Scientist: The target is the flagellar protein FliS from Bacillus sp. FJAT-27225, and the binder is an antibody Fv, numbered sequentially along each chain.

Target: MDIETLEELLLGNTGLLISLRMGDGVQQVKVSQIIEVIDHLSEEWAESESIPKKAANLFVDLYAAAYSTLGLYSEEEMIRIEDAVDKIMDSVRKCWSDKTV

Starting design: VH: QVQLQQSGPGLVKPSQTLSLTCGISGDSITNDAYSWNWLRQSPSRGLEWLGRTAYLSRWLNDYAVSMKSRITINPDTSRNQFSLQLNSVTPEDTAVYYCARHRLWLGPGSIQAFAVWGRGTLVTVSS VL: QSVLTQPPSASGTPGQRVTISCSGSSSSSKLNAVNWYQQVPGKPPKLLIYYNNKRPSGVSDRFSGSKSGTSASLAISGLQSEDEADYYCEARDISIKEFVFGGGTKLTVL

Structure prediction before any mutation:
């Protein structure tokens, strides 16, 4: 479970952001895999004052990239996509949460 | 003004490979707002989408399930064009073939449809 | 064949309003927004309506679209002789990850 795995899950040929751009929606298996990897990385970084620059680069555009595709989808599918992205962003926010308190 | 210019032979023998090319003017094949598509039209099957290529940080191809075993769509960035190759053709592949551009994401003037088409190329598969 | 069903023909007289339906099958029940195309013989399809009911620049406001559930409709008001053409609906079917077209409707202006 590493940053390269996360990059492939987001930006690979069947990655979440690519599938959204192609009009193929979200697959719940992919969403679960992304959350699992991010949650794992969050635990690895819990004692650190920083996260890797590559992780920050993936996270900074994640929400905006997903959100920009919503106009391709029906209202029902938009809701499913928004829900999936919100869950992923909950995991992203854990990556800079202070677990010592 | 974006235009699509099709070229390729109009007659192909059974079991041979159909090859067509679509040149792009007024846009770049690497424009990540769009996908570049091949379609065909025949009296018996109507309009059919065959597949697409798109540049989203890397080249991506996406083919209709019925075509996956025989089709290849190749981009050529140096010539700003994309090709269709359909292997092992039969008379059932006789159709007018079209290339078309389709929007992939929201932006100014977003039209999520096949808004720009080539003129079409009749390809006849016959002995 | 086509996963979108259209009537094979429609007709009207000049000045009338005509509607053309487009409905999905059970395998295409997850259709995205519907687009409509006009095709004059010998020419490629021309976009008339996108995202259910939006007109691209240059398309007359005599053309309108709507969608309800898995059914869509194209309406042509003030029918004119140049409206005689074939009309196709199209959508992205998310469940099969393909663009799908209706079988087309031949509109005759009497």
């Amino acid at each position: 479970m590493d940053i390269e795995t996360l990059e492939e899950l987001l930006l690979g040929n069947t990655g979440l952001l690519i599938s959204l751009r192609m009009g193929d929606g979200v697959q719940q298996v992919k969403v679960s895999q992304i959350i699992e990897v991010i949650d794992h990385l969050s635990e690895e970084w819990a004692e650190s004052e920083s996260i890797p620059k590559k992780a920050a680069n993936l996270f900074v555009d994640l929400y905006a990239a997903a959100y920009s595709t919503l106009g391709l989808y029906s209202e029902e599918e938009m809701i499913r996509i928004e829900d999936a992205v919100d869950k992923i962003m909950d995991s992203v926010r854990k990556c800079w949460s202070d677990k010592t308190v | 003004q974006v235009q699509l210019q099709q070229s390729g032979p109009g007659l192909v023998k059974p079991s041979q490979t159909l090859s067509l090319t679509c040149g792009i003017s007024g846009d770049s094949i690497t424009n990540d707002a769009y996908s570049w598509n091949w379609l065909r039209q025949s009296p018996s099957r109507g309009l059919e989408w065959l597949g697409r290529t798109a540049y989203l940080s890397r080249w991506l191809n996406d083919y209709a399930v019925s075509m996956k075993s025989r089709i290849t769509i190749n981009p050529d960035t140096s010539r700003n064009q994309f090709s269709l190759q359909l292997n092992s053709v039969t008379p059932e592949d006789t159709a007018v073939y079209y290339c078309a551009r389709h929007r992939l994401w929201l932006g100014p003037g977003s039209i999520q449809a096949f808004a720009v088409w080539g003129r079409g190329t009749l390809v006849t598969v016959s002995s | 064949q086509s996963v979108l069903t259209q009537p094979p023909s429609a007709s009207g007289t000049p000045g009338q309003r005509v509607t053309i339906s487009c409905s999905g099958s059970s395998s295409s029940s997850k259709l995205n927004a519907v687009n409509w195309y006009q095709q004059v013989p010998g020419k490629p399809p021309k976009l008339l309506i996108y995202y259910n009911n939006k007109r691209p620049s240059g398309v007359s406001d005599r053309f309108s679209g709507s969608k309800s559930g898995t059914s869509a409709s194209l309406a042509i008001s003030g029918l004119q002789s140049e409206d005689e053409a074939d009309y196709y609906c199209e959508a992205r079917d998310i469940s099969i990850k393909e663009f799908v077209f209706g079988g087309g409707t031949k509109l005759t202006v009497l």

How does it sit?

Colleague: Every structure and binding change here is computed, with nothing measured in the lab. Heavy-chain CDR-H2 lies against the target's helical I18, R21 and M22 and reaches L11 and N13, while CDR-H3 touches R21, M22, S68 and L72. The light chain covers two target loops, with CDR-L3 at D24 and all three CDRs meeting Y73.

Scientist: The first step pairs heavy-chain R52V in CDR-H2 with light-chain R92Q in CDR-L3. What happens?

Colleague: Computed binding goes down sharply, and the complex can't be placed reliably. In the parent, the best design so far, heavy-chain R52 rests on target M22 and hydrogen-bonds to its backbone, while light-chain R92 forms a salt bridge with target D24. Valine can't make that hydrogen bond and glutamine has no charge, so either loss could matter.

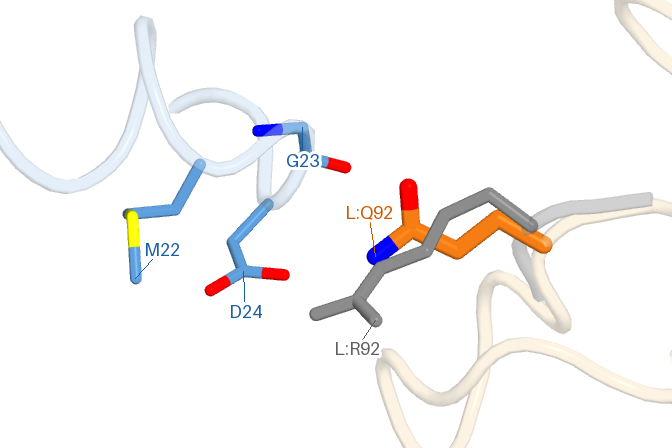
Light-chain R92Q near target M22, G23 and D24, overlaid on the parent's pose, with the old side chain gray, the new one orange and target residues blue. In every panel, a dashed line is a polar contact in that particular model; a bond that most other predictions lack is treated as absent in the text.

Scientist: What about light-chain A33P, in CDR-L1?

Colleague: It is predicted to bind better and becomes the parent. Alanine had no consistent contact, whereas proline fits against target Y73 and S74. Its ring probably adds nonpolar surface and stiffens the loop. Neighboring light-chain N32 loses its backbone bonds to the target, but heavy-chain D32 and R52 gain salt bridges to target R21 and D24, respectively.

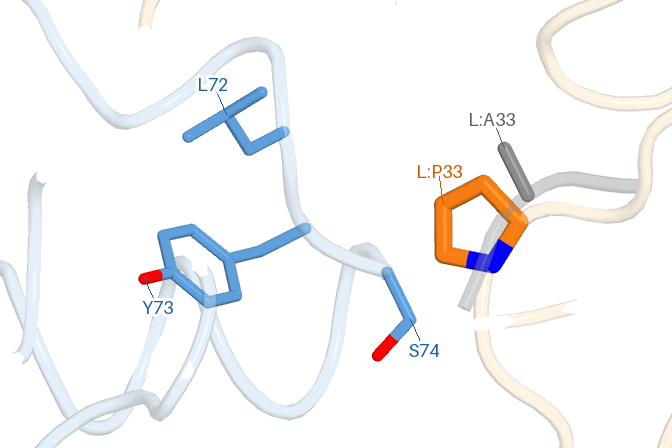
Light-chain A33P beside target L72, Y73 and S74.

Scientist: Next, heavy-chain L56I in CDR-H2 with light-chain L31K in CDR-L1?

Colleague: The modelled interaction gets weaker. Heavy-chain isoleucine keeps leucine's contact with target R21 but leaves M22. Light-chain position 31 only grazes target S74 with either side chain, so lysine adds a charge with no evident partner. This step can't separate the two effects.

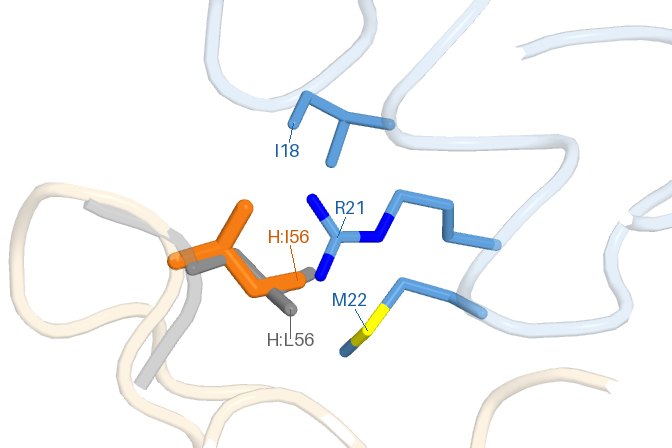
Heavy-chain L56I with target I18, R21 and M22.

Scientist: And heavy-chain Q112L, in CDR-H3?

Colleague: That is expected to reduce affinity. Glutamine lay against target L72 and hydrogen-bonded to the backbone of G71. Leucine touches both but can't make the bond, and light-chain Y51 also loses its bond to target Y73. Despite some gains elsewhere, a polar tip seems better suited to this exposed backbone.

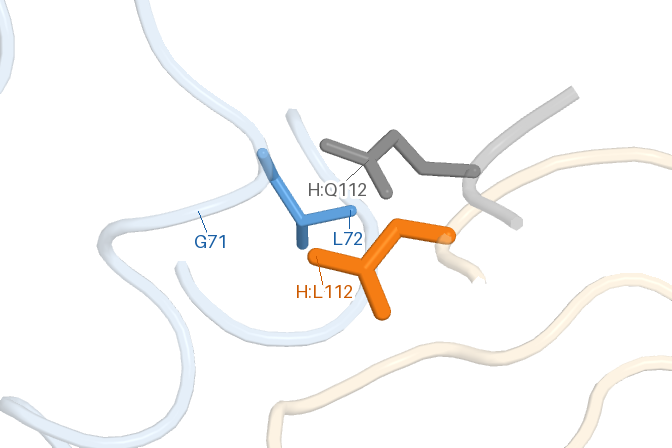
Heavy-chain Q112L against target G71 and L72.

Scientist: Heavy-chain R52K keeps the positive charge. How does it fare?

Colleague: It is much less likely to bind, by the model. Lysine still bonds to the backbone of target M22, but loses arginine's packing on that residue and the salt bridge to D24. Charge alone seems insufficient, perhaps because arginine's broad, flat end can pack and donate hydrogen bonds at once.

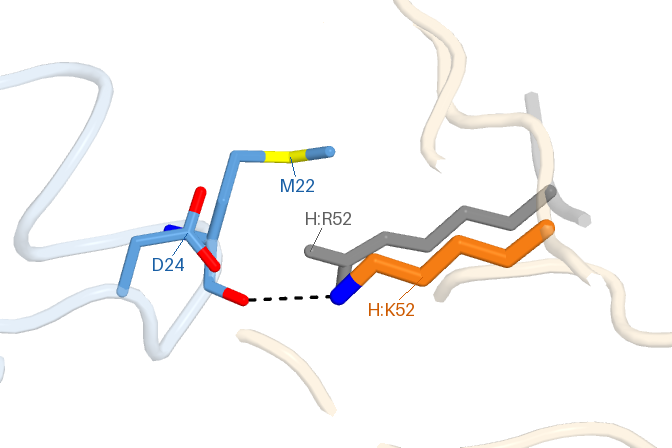
Heavy-chain R52K near target M22 and D24.

Scientist: What do light-chain I94R and K97N do together in CDR-L3?

Colleague: Computed binding goes down a long way. Isoleucine sat against target D24, G25, Y73 and E77. Arginine retains D24 and Y73, bonds to the G23 backbone and forms a salt bridge with E77. Asparagine still touches D24, though without lysine's complementary charge. The contacts don't readily explain so large a drop.

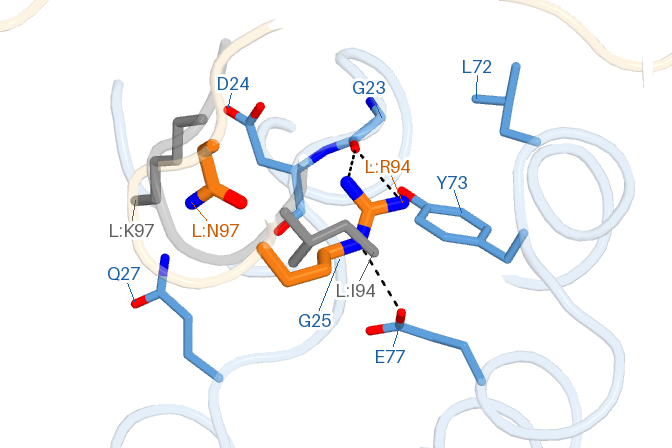
Light-chain I94R and K97N among target G23, D24, G25, Y73 and E77.

Scientist: How about heavy-chain A54L in CDR-H2 with light-chain P33I?

Colleague: The pair is predicted to bind far worse, with no dependable pose. Heavy-chain A54 only brushed target M22, and light-chain P33 fitted against Y73 and S74. Leucine may crowd the first site, or isoleucine may give up the loop shape that proline set.

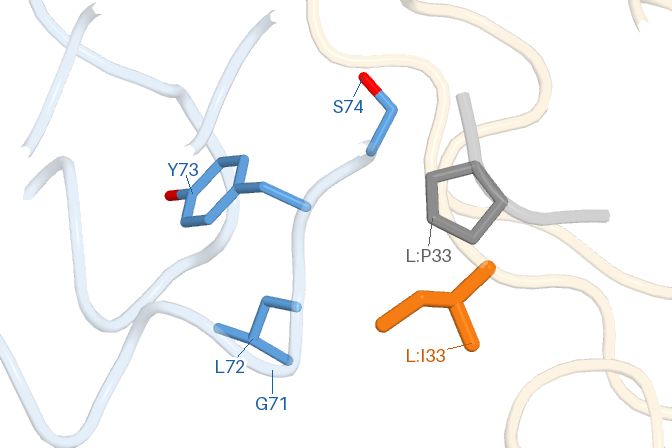
Light-chain P33I beside target G71, L72, Y73 and S74.

Scientist: And heavy-chain L60E in CDR-H2 with light-chain I94Y?

Colleague: The modelled interaction gets much weaker, and the docking is again uncertain. Heavy-chain L60 rested on target N13, so glutamate may bring a charge close to the nonpolar I18 and M22. Tyrosine could also be too bulky for light-chain I94's place between target D24 and Y73.

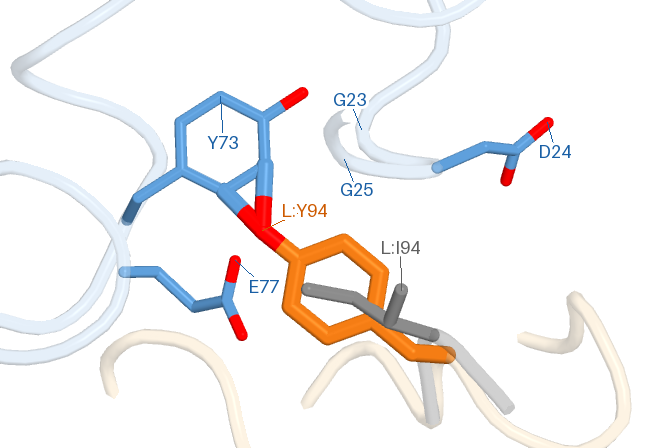
Light-chain I94Y near target D24, G25, Y73 and E77.

Scientist: What does heavy-chain L56I do alone?

Colleague: Computed binding stays about level, and the parent is kept. Isoleucine holds target R21 and trades M22 for I18, one nonpolar contact for another. That points to light-chain L31K, or the combination, for the earlier decline. Heavy-chain R52's salt bridge to target D24 also disappears, so it seems dispensable.

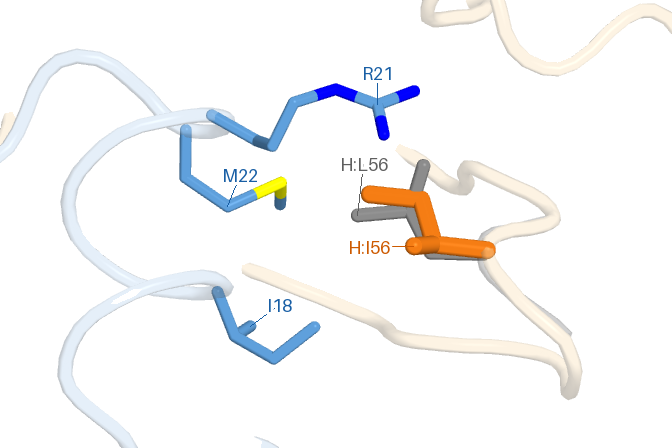
Heavy-chain L56I alongside target I18, R21 and M22.

Scientist: Then heavy-chain A54M and R58G, both in CDR-H2?

Colleague: They are expected to reduce affinity greatly. Methionine reaches target M22, but heavy-chain L56 and L104 lose their hold on it, as though displaced. Arginine had hydrogen-bonded to target N13 and the backbone of L11 and G12. Glycine makes no lasting contact and may loosen the loop. Either edit could be responsible.

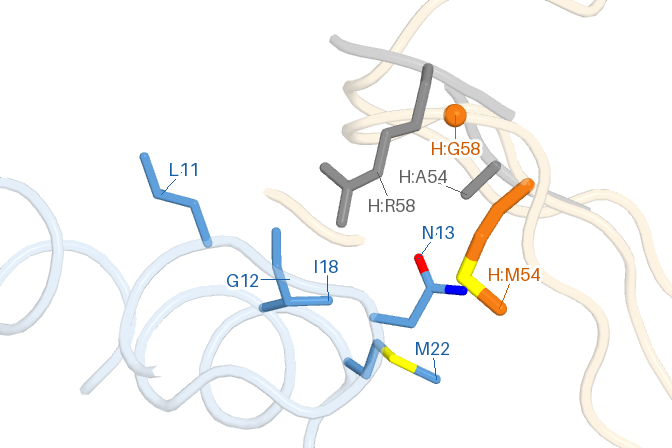
Heavy-chain R58G and A54M with target L11, G12, N13, I18 and M22.

Scientist: What comes of light-chain L31S?

Colleague: It is less likely to bind, by the model. Leucine hardly touched target S74, whereas serine's backbone hydrogen-bonds to it, so that contact doesn't explain the decline. Both polar replacements here appear in designs predicted to be weaker, which suggests leucine may support CDR-L1 itself.

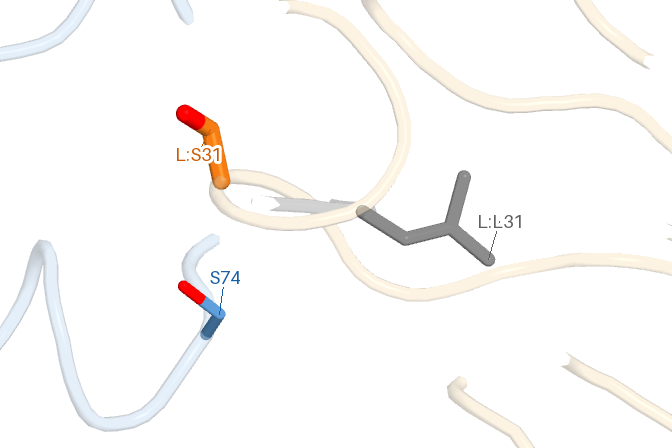
Light-chain L31S near target S74, with the parent overlaid on the new pose.

Scientist: Next is heavy-chain R58T with light-chain Y51W, in CDR-L2.

Colleague: Computed binding goes down steeply, and no convincing pose emerges. Threonine is probably too short for arginine's bonds to target L11, G12 and N13. Tryptophan is larger and lacks the hydroxyl that tyrosine offered to the backbone of target Y73. Their shares can't be separated.

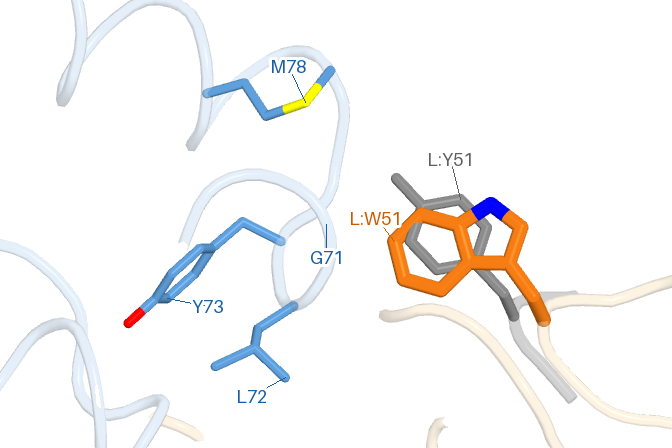
Light-chain Y51W near target G71, L72, Y73 and M78.

Scientist: And heavy-chain R58S with heavy-chain L106P, in CDR-H3?

Colleague: Predicted binding is essentially unchanged, so neither is kept. Serine gives up arginine's hydrogen bonds, while proline extends leucine's contact with target G71 to T69 and L72. A gain may offset a loss, or both may be small. Either way, heavy-chain R58 isn't indispensable.

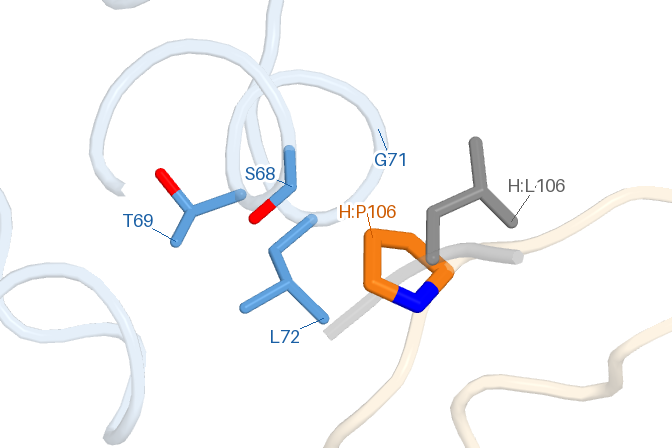
Heavy-chain L106P against target S68, T69, G71 and L72.

Scientist: What about heavy-chain R58Y with heavy-chain Q112L?

Colleague: The modelled interaction gets far weaker. Tyrosine leans on target G12 without arginine's hydrogen bonds, and leucine again covers G71 and L72 without glutamine's backbone bond. Q112L alone gave a smaller drop, so tyrosine probably adds to the cost.

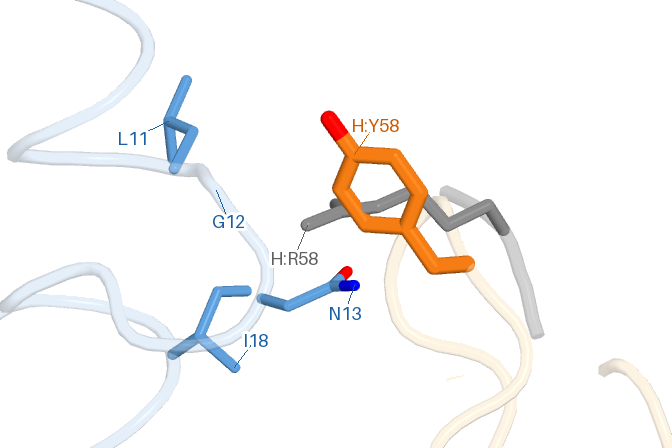
Heavy-chain R58Y beside target L11, G12, N13 and I18.

Scientist: And light-chain R92G by itself?

Colleague: It is predicted to bind much worse, and the model can't settle on a pose. Glycine removes the salt bridge to target D24 and may make CDR-L3 more flexible. Together with the step containing R92Q, this suggests that the acidic loop needs that arginine.

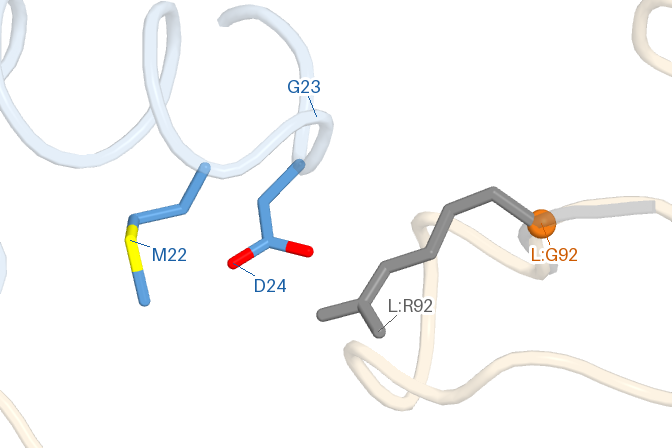
Light-chain R92G near target M22, G23 and D24, overlaid on the parent's pose.

Scientist: How do heavy-chain L60I and W105N, the latter in CDR-H3, turn out?

Colleague: Computed binding goes up, and both enter the parent. Isoleucine moves from leucine's contact with target N13 onto I18 and M22, a natural match for a nonpolar side chain. Tryptophan only skimmed target R21, S68 and L72, whereas the smaller asparagine settles against R21. The backbone of heavy-chain L104 also bonds to R21, though heavy-chain D32 loses its salt bridge and Q112 its hydrogen bond. Neither edit can take the credit alone.

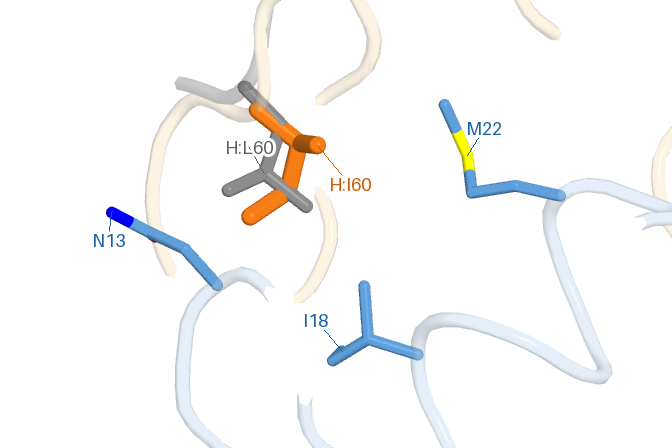
Heavy-chain L60I with target N13, I18 and M22.

Scientist: What about heavy-chain A33Y in CDR-H1 with light-chain P33I?

Colleague: That design is far less likely to bind, by the model. Heavy-chain alanine brushed target R21, but tyrosine finds no stable contact, and heavy-chain L104's bond to R21 disappears. Light-chain isoleucine shifts from proline's Y73 and S74 contacts to L72 and Y73. Both steps containing P33I fall sharply, which implicates it without isolating it.

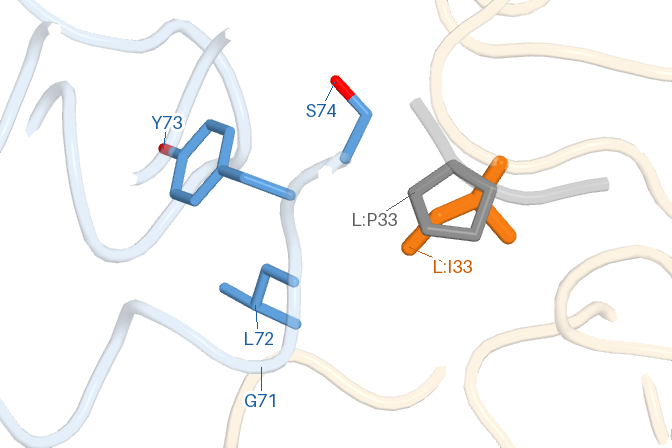
Light-chain P33I against target G71, L72, Y73 and S74.

Scientist: And heavy-chain R58Q with heavy-chain L106A?

Colleague: These are expected to enhance affinity, and both are kept. Glutamine preserves arginine's hydrogen bond to the backbone of target L11 but releases G12. Alanine retains the backbone-to-backbone bond with target S68 and the contact with G71, losing leucine's packing on S68. Heavy-chain L104 now rests on target R21 in place of N105. Smaller side chains may let the loops seat better, though the contacts don't show which edit helps.

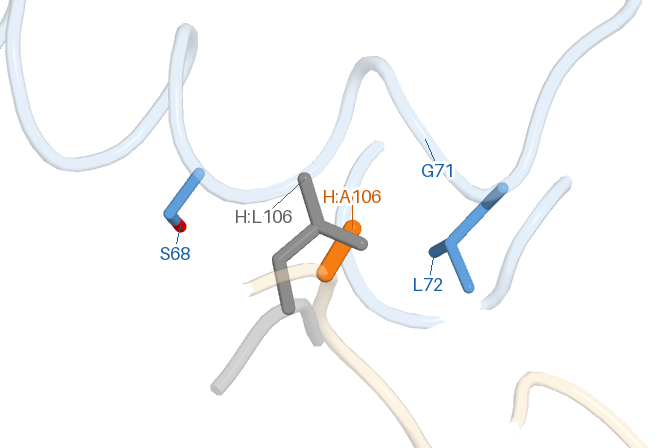
Heavy-chain L106A beside target S68, G71 and L72.

Scientist: Which design comes out best overall?

Colleague: That last one, with light-chain A33P and heavy-chain R58Q, L60I, W105N and L106A. It is predicted to bind far better than the start, with a confidently modelled interface.

Final design: VH: QVQLQQSGPGLVKPSQTLSLTCGISGDSITNDAYSWNWLRQSPSRGLEWLGRTAYLSQWINDYAVSMKSRITINPDTSRNQFSLQLNSVTPEDTAVYYCARHRLNAGPGSIQAFAVWGRGTLVTVSS VL: QSVLTQPPSASGTPGQRVTISCSGSSSSSKLNPVNWYQQVPGKPPKLLIYYNNKRPSGVSDRFSGSKSGTSASLAISGLQSEDEADYYCEARDISIKEFVFGGGTKLTVL

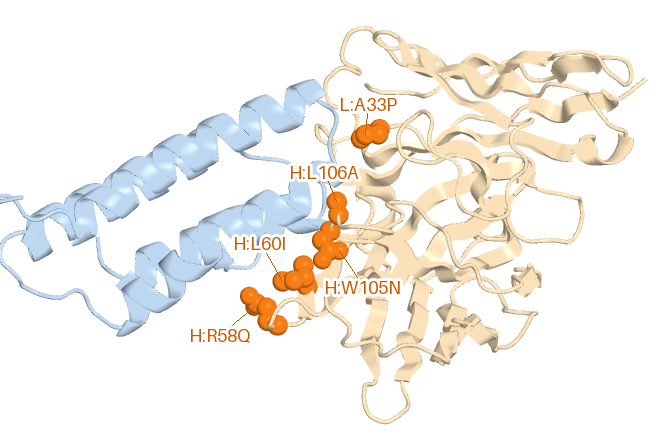
The final complex, with the target pale blue, the binder pale orange and side chains that differ from the start as orange spheres.

Scientist: So what does this target want from a binder?

Colleague: The predictions favor arginine at heavy-chain 52 against target M22 and at light-chain 92 against D24. Around target I18, R21 and M22, they favor medium-sized nonpolar side chains at heavy-chain 56, 60 and 104. Along target G71 to S74, they favor light-chain P33 and polar heavy-chain Q112, with light-chain L31 retained.

Evidence from paired edits is less certain. It supports heavy-chain Q58 for the target's L11 backbone, smaller residues at heavy-chain 105 and 106, and keeping light-chain Y51, I94 and K97. It argues against bulk at heavy-chain 33 and 54 or light-chain 94, and against an acid at heavy-chain 60. Avoid counting on lysine to replace heavy-chain R52, or on an extra polar contact to raise predicted binding.